Q: The target is nicotinamidase from Porphyromonas: MNILLIVDPQYDFIDGTLPVPRAREGMDRLAKVLPDMSIDHIIITMDAHTIDHCSFKAQGGLWPAHCVKYSPGAAIDSNLFEAVATRVSKHHTPITYIEKATSQDRDEYSAFTTSYPRIMDNADIIYVAGIAGDVCVHTSVGDLVRQGLGEKMCVVTDACPSLDGGEKLSALISESGLQQTTTTSLPLNH

The starting minibinder is: DIEEVIRSVDFDEDDEEEFARRVNRALRAFKRRLSGSEDDEEVNRKALQLYNLLWPRYFRRRR

Predicted structure:
Amino acid sequence: MNILLIVDPQYDFIDGTLPVPRAREGMDRLAKVLPDMSIDHIIITMDAHTIDHCSFKAQGGLWPAHCVKYSPGAAIDSNLFEAVATRVSKHHTPITYIEKATSQDRDEYSAFTTSYPRIMDNADIIYVAGIAGDVCVHTSVGDLVRQGLGEKMCVVTDACPSLDGGEKLSALISESGLQQTTTTSLPLNH
Amino acid sequence: DIEEVIRSVDFDEDDEEEFARRVNRALRAFKRRLSGSEDDEEVNRKALQLYNLLWPRYFRRRR
Repeated sequence: MNILLIVDPQYDFIDGTLPVPRAREGMDRLAKVLPDMSIDHIIITMDAHTIDHCSFKAQGGLWPAHCVKYSPGAAIDSNLFEAVATRVSKHHTPITYIEKATSQDRDEYSAFTTSYPRIMDNADIIYVAGIAGDVCVHTSVGDLVRQGLGEKMCVVTDACPSLDGGEKLSALISESGLQQTTTTSLPLNH
Repeated sequence: DIEEVIRSVDFDEDDEEEFARRVNRALRAFKRRLSGSEDDEEVNRKALQLYNLLWPRYFRRRR
């Protein structure tokens, strides 16, 4: 079976309070192909912060306030959400949502620090996309590689918009021997 | 029931702050209905399912 992991495809990282360069374009490329991708399960991770989360500048952190749980900023991108809904309607593809960084006093870039969904053990390929390629995507991929899933992982490089232009994620792909592809080269169901 | 909540929300509301207040109210009411019969983890999972159907649809109508 094949899995699509989408890391933090959320409004605040696209058009909101903490925009990542070309995140709109990256998520639109993914949305265009998602209905026809050869996948059997979708996993979406989401930042879901308290209003006073330790990662925010007002609390001494690095970032502007973003992805507050249930706020408009934490919402999944509407174009991507529509593509996911089309996929679910057409193929009944299961979706798992995973919240991260939910405790005020703990920041997490990855949902997989100590564990991962056991469905990933059944995967032949885990496609990875999301925001940001050099932050949450990078940390999530690193944690999954550390837990033995590296041989299954295939990074969708043109759907991983990054603050650094892609350098950090590219280095991780090379150093860990990971598969990579693009939205134009993906296997599709027709 | 998730479908009941979705039917009760005005996705054509022009005031985003008013829509946000309605979303928060709806989610709180939904969670209260479930918490007597389901554990906190399952209540949160279902509330997240509901939440994920609200804002993307609202923003879609604004484009």

A: Every structure and binding outcome here is a prediction, with no measurement behind it.

Q: What do Y51→W, F59→Y and R60→K do in the binder's third helix?

A: The design is predicted to bind far worse. In the parent, Y51 hydrogen-bonds to the backbone of target S71 and A75, F59 touches target Y11 and P72, and R60 forms a salt bridge with target E82. Tryptophan may not fit the tyrosine's site, but without a reliable pose the cause stays open.

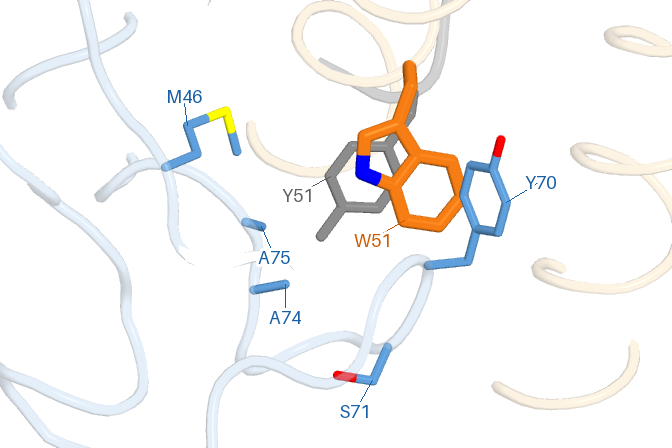
Y51→W near target Y70, S71 and A75, with the old side chain gray, the new one orange and target residues blue. The close-ups each come from a single predicted structure, whose polar contacts are dashed; the text follows the consensus of the predictions, so the two can differ.

Q: What about R45→Q and P56→S, in the same helix?

A: This design is predicted to bind better and becomes the parent. R45 had no lasting contact, whereas Q45 hydrogen-bonds to the backbone of target Y97. S56 keeps proline's contact with target F81 and trades I76 for S78. Removing a proline may also relax the helix, so either change could be responsible.

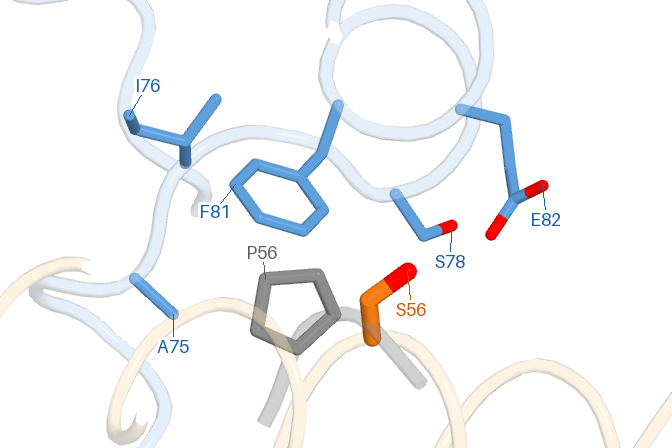
P56→S beside target I76, S78 and F81.

Q: And N24→A in helix 2, with Y51→A and N52→D in helix 3?

A: Predicted binding is far worse, and no dependable pose emerges. N24 only grazed target Y70, so the other changes seem likelier causes. Alanine removes Y51's ring and hydroxyl, while aspartate lacks the side-chain donor with which N52 can bond to the backbone of target I76.

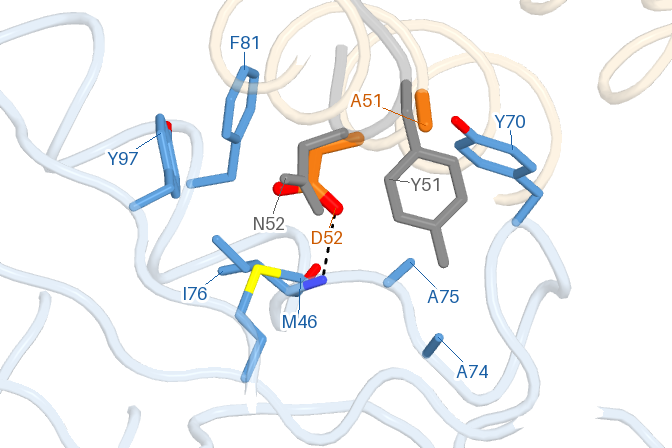
N52→D and Y51→A near target Y70, A75, I76 and F81.

Q: How do Q49→F, L53→A and Y58→W fare, all in helix 3?

A: Together they are predicted to bind better, and all are carried forward. F49 gives up glutamine's hydrogen bond to target Y97 but lies against F81, I95 and Y97, a hydrophobic patch that plausibly suits a ring. A53 still touches target F81, and neither residue at 58 holds a contact. No change is tested alone.

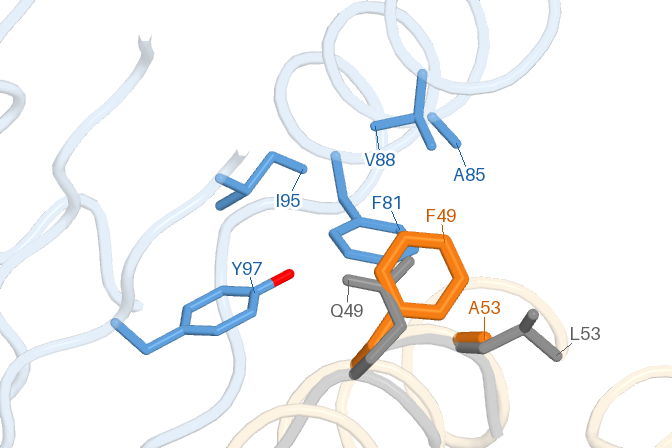
Q49→F and L53→A near target F81, I95 and Y97.

Q: What follows from E16→I in helix 2 and Q45→W in helix 3?

A: The prediction is worse binding. I16 touches target P72 as glutamate did. W45 stays against target Y97 but loses the backbone hydrogen bond, and binder F49 loses contact with Y97 too. A bulky ring here may disturb its neighbor.

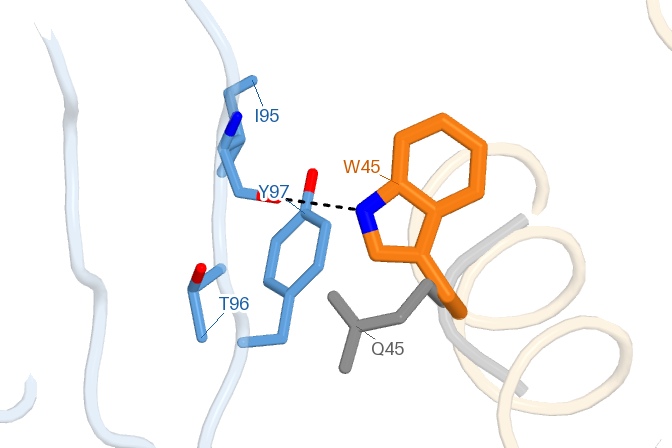
Q45→W beside target I95, T96 and Y97.

Q: Take N52→T and A53→P in helix 3, plus R63→L at the binder's tail.

A: These are predicted to bind far worse, with no trustworthy pose. Proline may distort the helix where it meets target F81, and threonine may fall short of target I76. Leucine's side chain also cannot replace R63's hydrogen bonds to target S78 and N79.

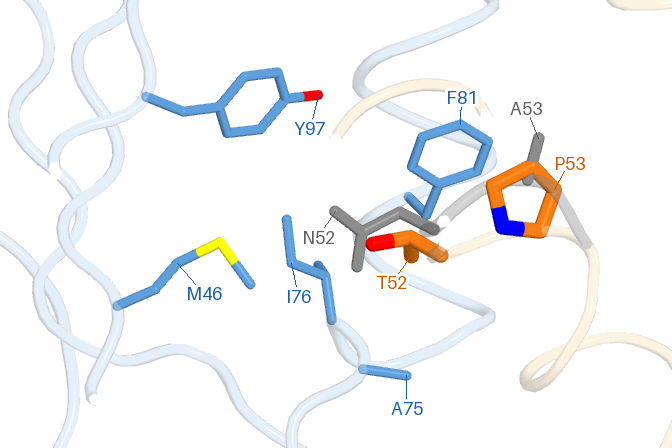
N52→T and A53→P near target I76 and F81.

Q: What happens with L48→K and F49→P, neighbors in helix 3?

A: The design is expected to bind far worse. K48 keeps leucine's contacts with target Y97 and E99, but P49 no longer reaches F81 or I95. Binder N44 also loses its hydrogen bond to target E99. Losing the ring and straining the helix could both contribute.

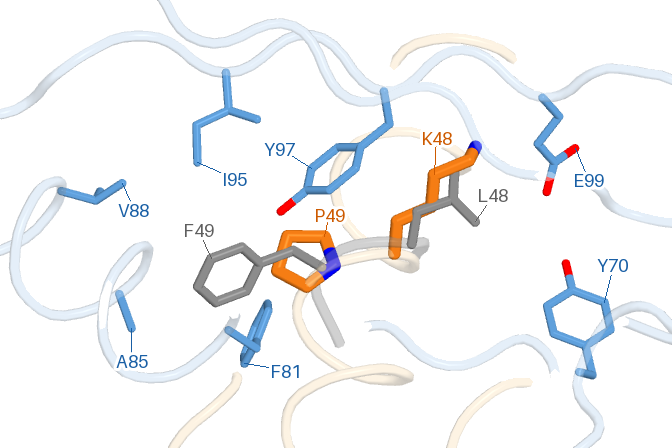
F49→P and L48→K near target F81, I95, Y97 and E99.

Q: And N52→H with F59→M, on that same helix?

A: This pair is predicted to bind worse. H52 retains the bond to target I76 and adds contacts with M46, A75 and Y97, while M59 touches target Y11 and P72 as phenylalanine did. The contacts do not explain the decline.

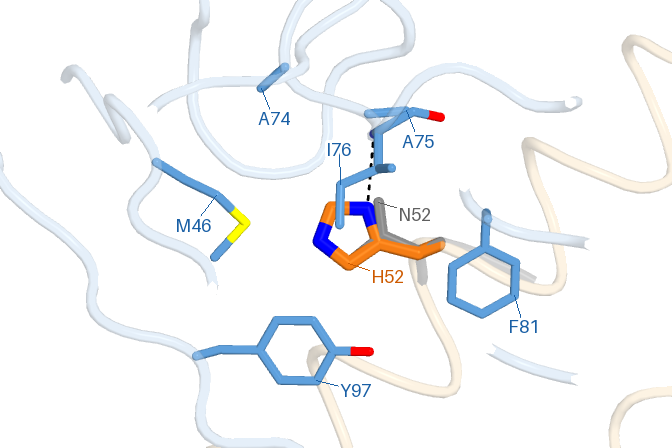
N52→H among target M46, A75, I76, F81 and Y97.

Q: What of K31→Y in helix 2 and W55→F in helix 3?

A: Predicted binding is worse. Y31 hydrogen-bonds to target Y70, as lysine did. F55 still covers target S71, P72 and A75, but lacks the indole NH that bonded to Y70's backbone, a plausible reason for the drop.

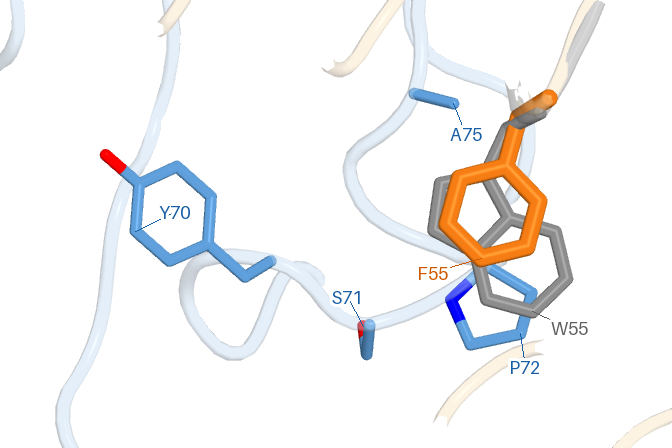
W55→F beside target Y70, S71, P72 and A75.

Q: How about Q45→Y and A53→V in helix 3?

A: They are predicted to bind worse than the parent. V53 keeps alanine's contact with target F81. Y45, like tryptophan earlier, touches target Y97 without the backbone bond, and binder F49 loses target I95 and Y97. Again, a ring at 45 seems to unsettle F49.

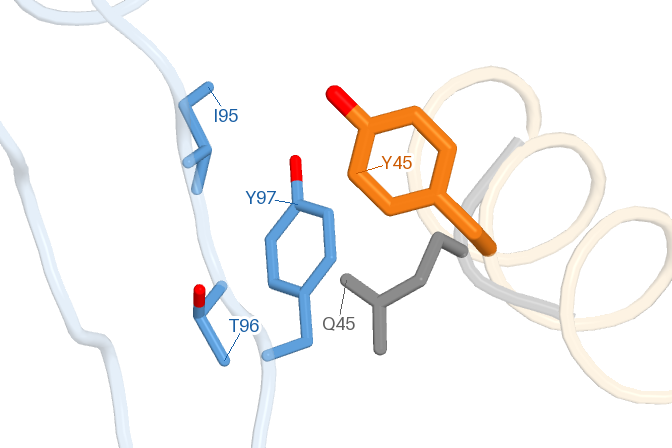
Q45→Y beside target I95, T96 and Y97.

Q: What do F49→M, N52→Y and F59→R bring to helix 3?

A: Far worse binding is predicted. M49 keeps only Y97 of its target partners. Y52 touches more of the target than asparagine but loses the bond to I76. These losses apparently outweigh R59's new hydrogen bond to the backbone of target P72, though burying some of its charge could also cost.

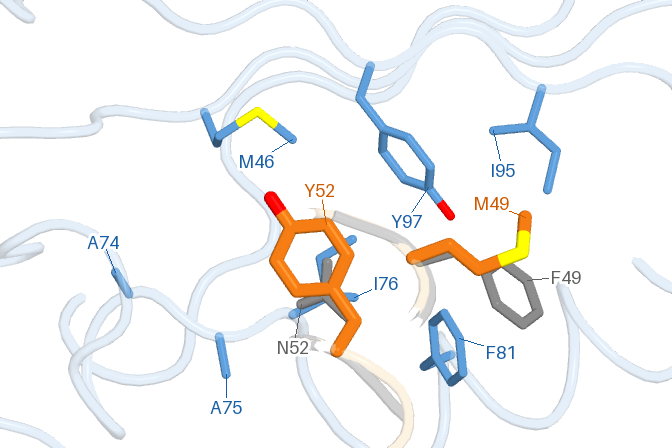
N52→Y and F49→M near target I76, F81, I95 and Y97.

Q: And L27→R in helix 2, with F49→L and Y51→S in helix 3?

A: This design is predicted to bind far worse. R27 still touches target Y70, but L49 reaches only F81, and S51 loses the tyrosine's hold on the target entirely. Binder K31 and W55 also lose their bonds to target Y70, suggesting that Y51 helps seat this region.

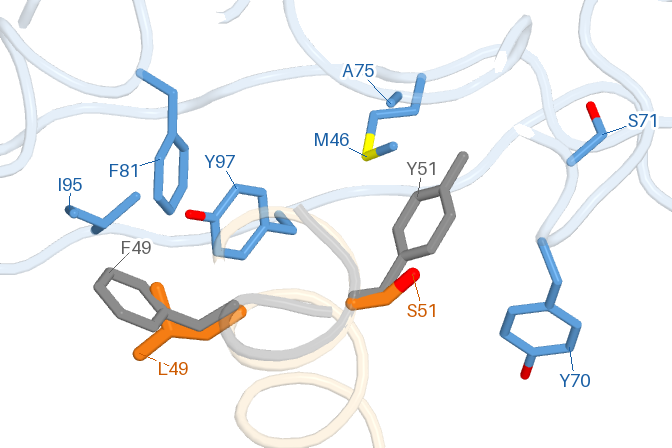
Y51→S and F49→L near target Y70, S71, A75 and F81.

Q: What about Q45→E and F59→I in helix 3, with R63→N at the tail?

A: The model predicts worse binding. E45 loses the bond to target Y97's backbone, probably because a carboxylate cannot donate one. I59 leaves target Y11 and P72 and merely brushes S78, while N63 gives up arginine's bonds to target S78 and N79.

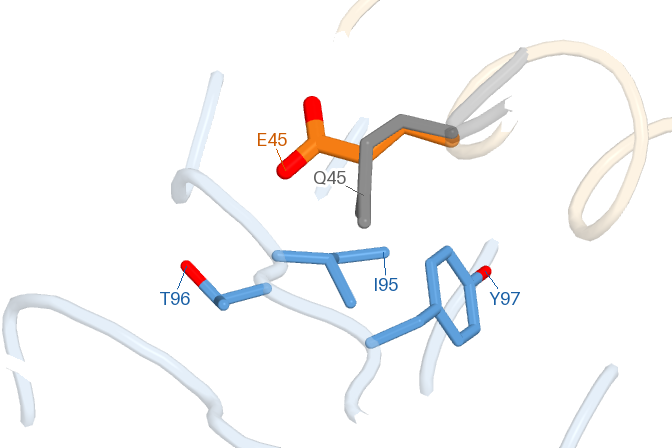
Q45→E beside target I95, T96 and Y97.

Q: How does F49→W in helix 3 do with R63→H at the tail?

A: It is predicted to bind about as well, so the parent stays. W49 keeps phenylalanine's partners and extends to target V84, A85 and V88. H63 loses arginine's hydrogen bonds but also its unfavorable closeness to positively charged target R24. The effects may cancel, or each may be small.

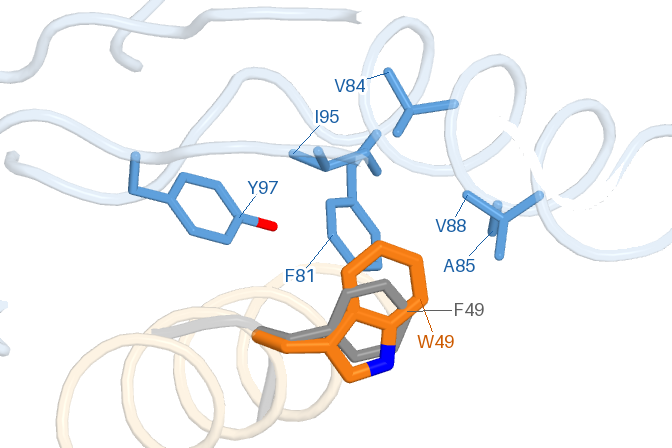
F49→W among target F81, V84, A85, V88, I95 and Y97.

Q: And F49→W with N52→H and R60→K, all in helix 3?

A: The combination is predicted to bind worse. W49 and H52 broaden their contacts as before, and K60 keeps arginine's contacts with target S78 and N79 while adding a salt bridge to E82. No lost contact explains this, but both designs with H52 decline, hinting that it fits less well than asparagine.

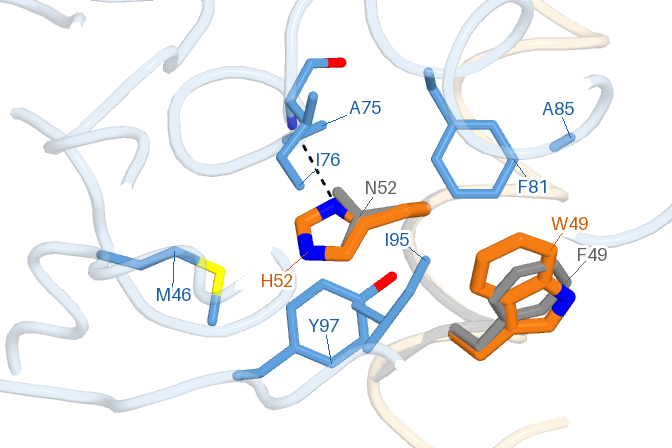
N52→H and F49→W near target M46, I76, F81 and Y97.

Q: Which design comes out best overall?

A: The one carrying R45→Q, Q49→F, L53→A, P56→S and Y58→W. It is predicted to bind far better than the start, with a confidently modelled interface: DIEEVIRSVDFDEDDEEEFARRVNRALRAFKRRLSGSEDDEEVNQKALFLYNALWSRWFRRRR

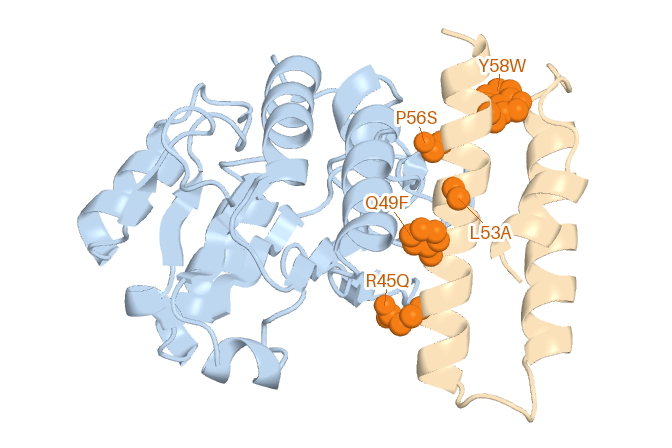
The final complex, with the target pale blue, the binder pale orange and side chains that differ from the start as orange spheres.

Q: What does this target want from a binder?

A: The predictions favor a helix that pairs aromatic packing with hydrogen bonds to the target's backbone, though the changes come in groups, so each position's role is inferred. Binder Y51 and W55 supply both along target Y70 to A75. Position 49 suits phenylalanine, or perhaps tryptophan, against target F81, I95 and Y97. Binder Q45 and N52 offer modestly sized amides to the backbone of target Y97 and I76. Small residues at 53 and 56 sit well beside target F81, and F59 covers target Y11 and P72.

The predictions argue against proline in this helix, rings or acids at 45 and 52, nonaromatic residues at 49 and 59, and replacing Y51 or W55. Extra contacts alone do not ensure better predicted binding.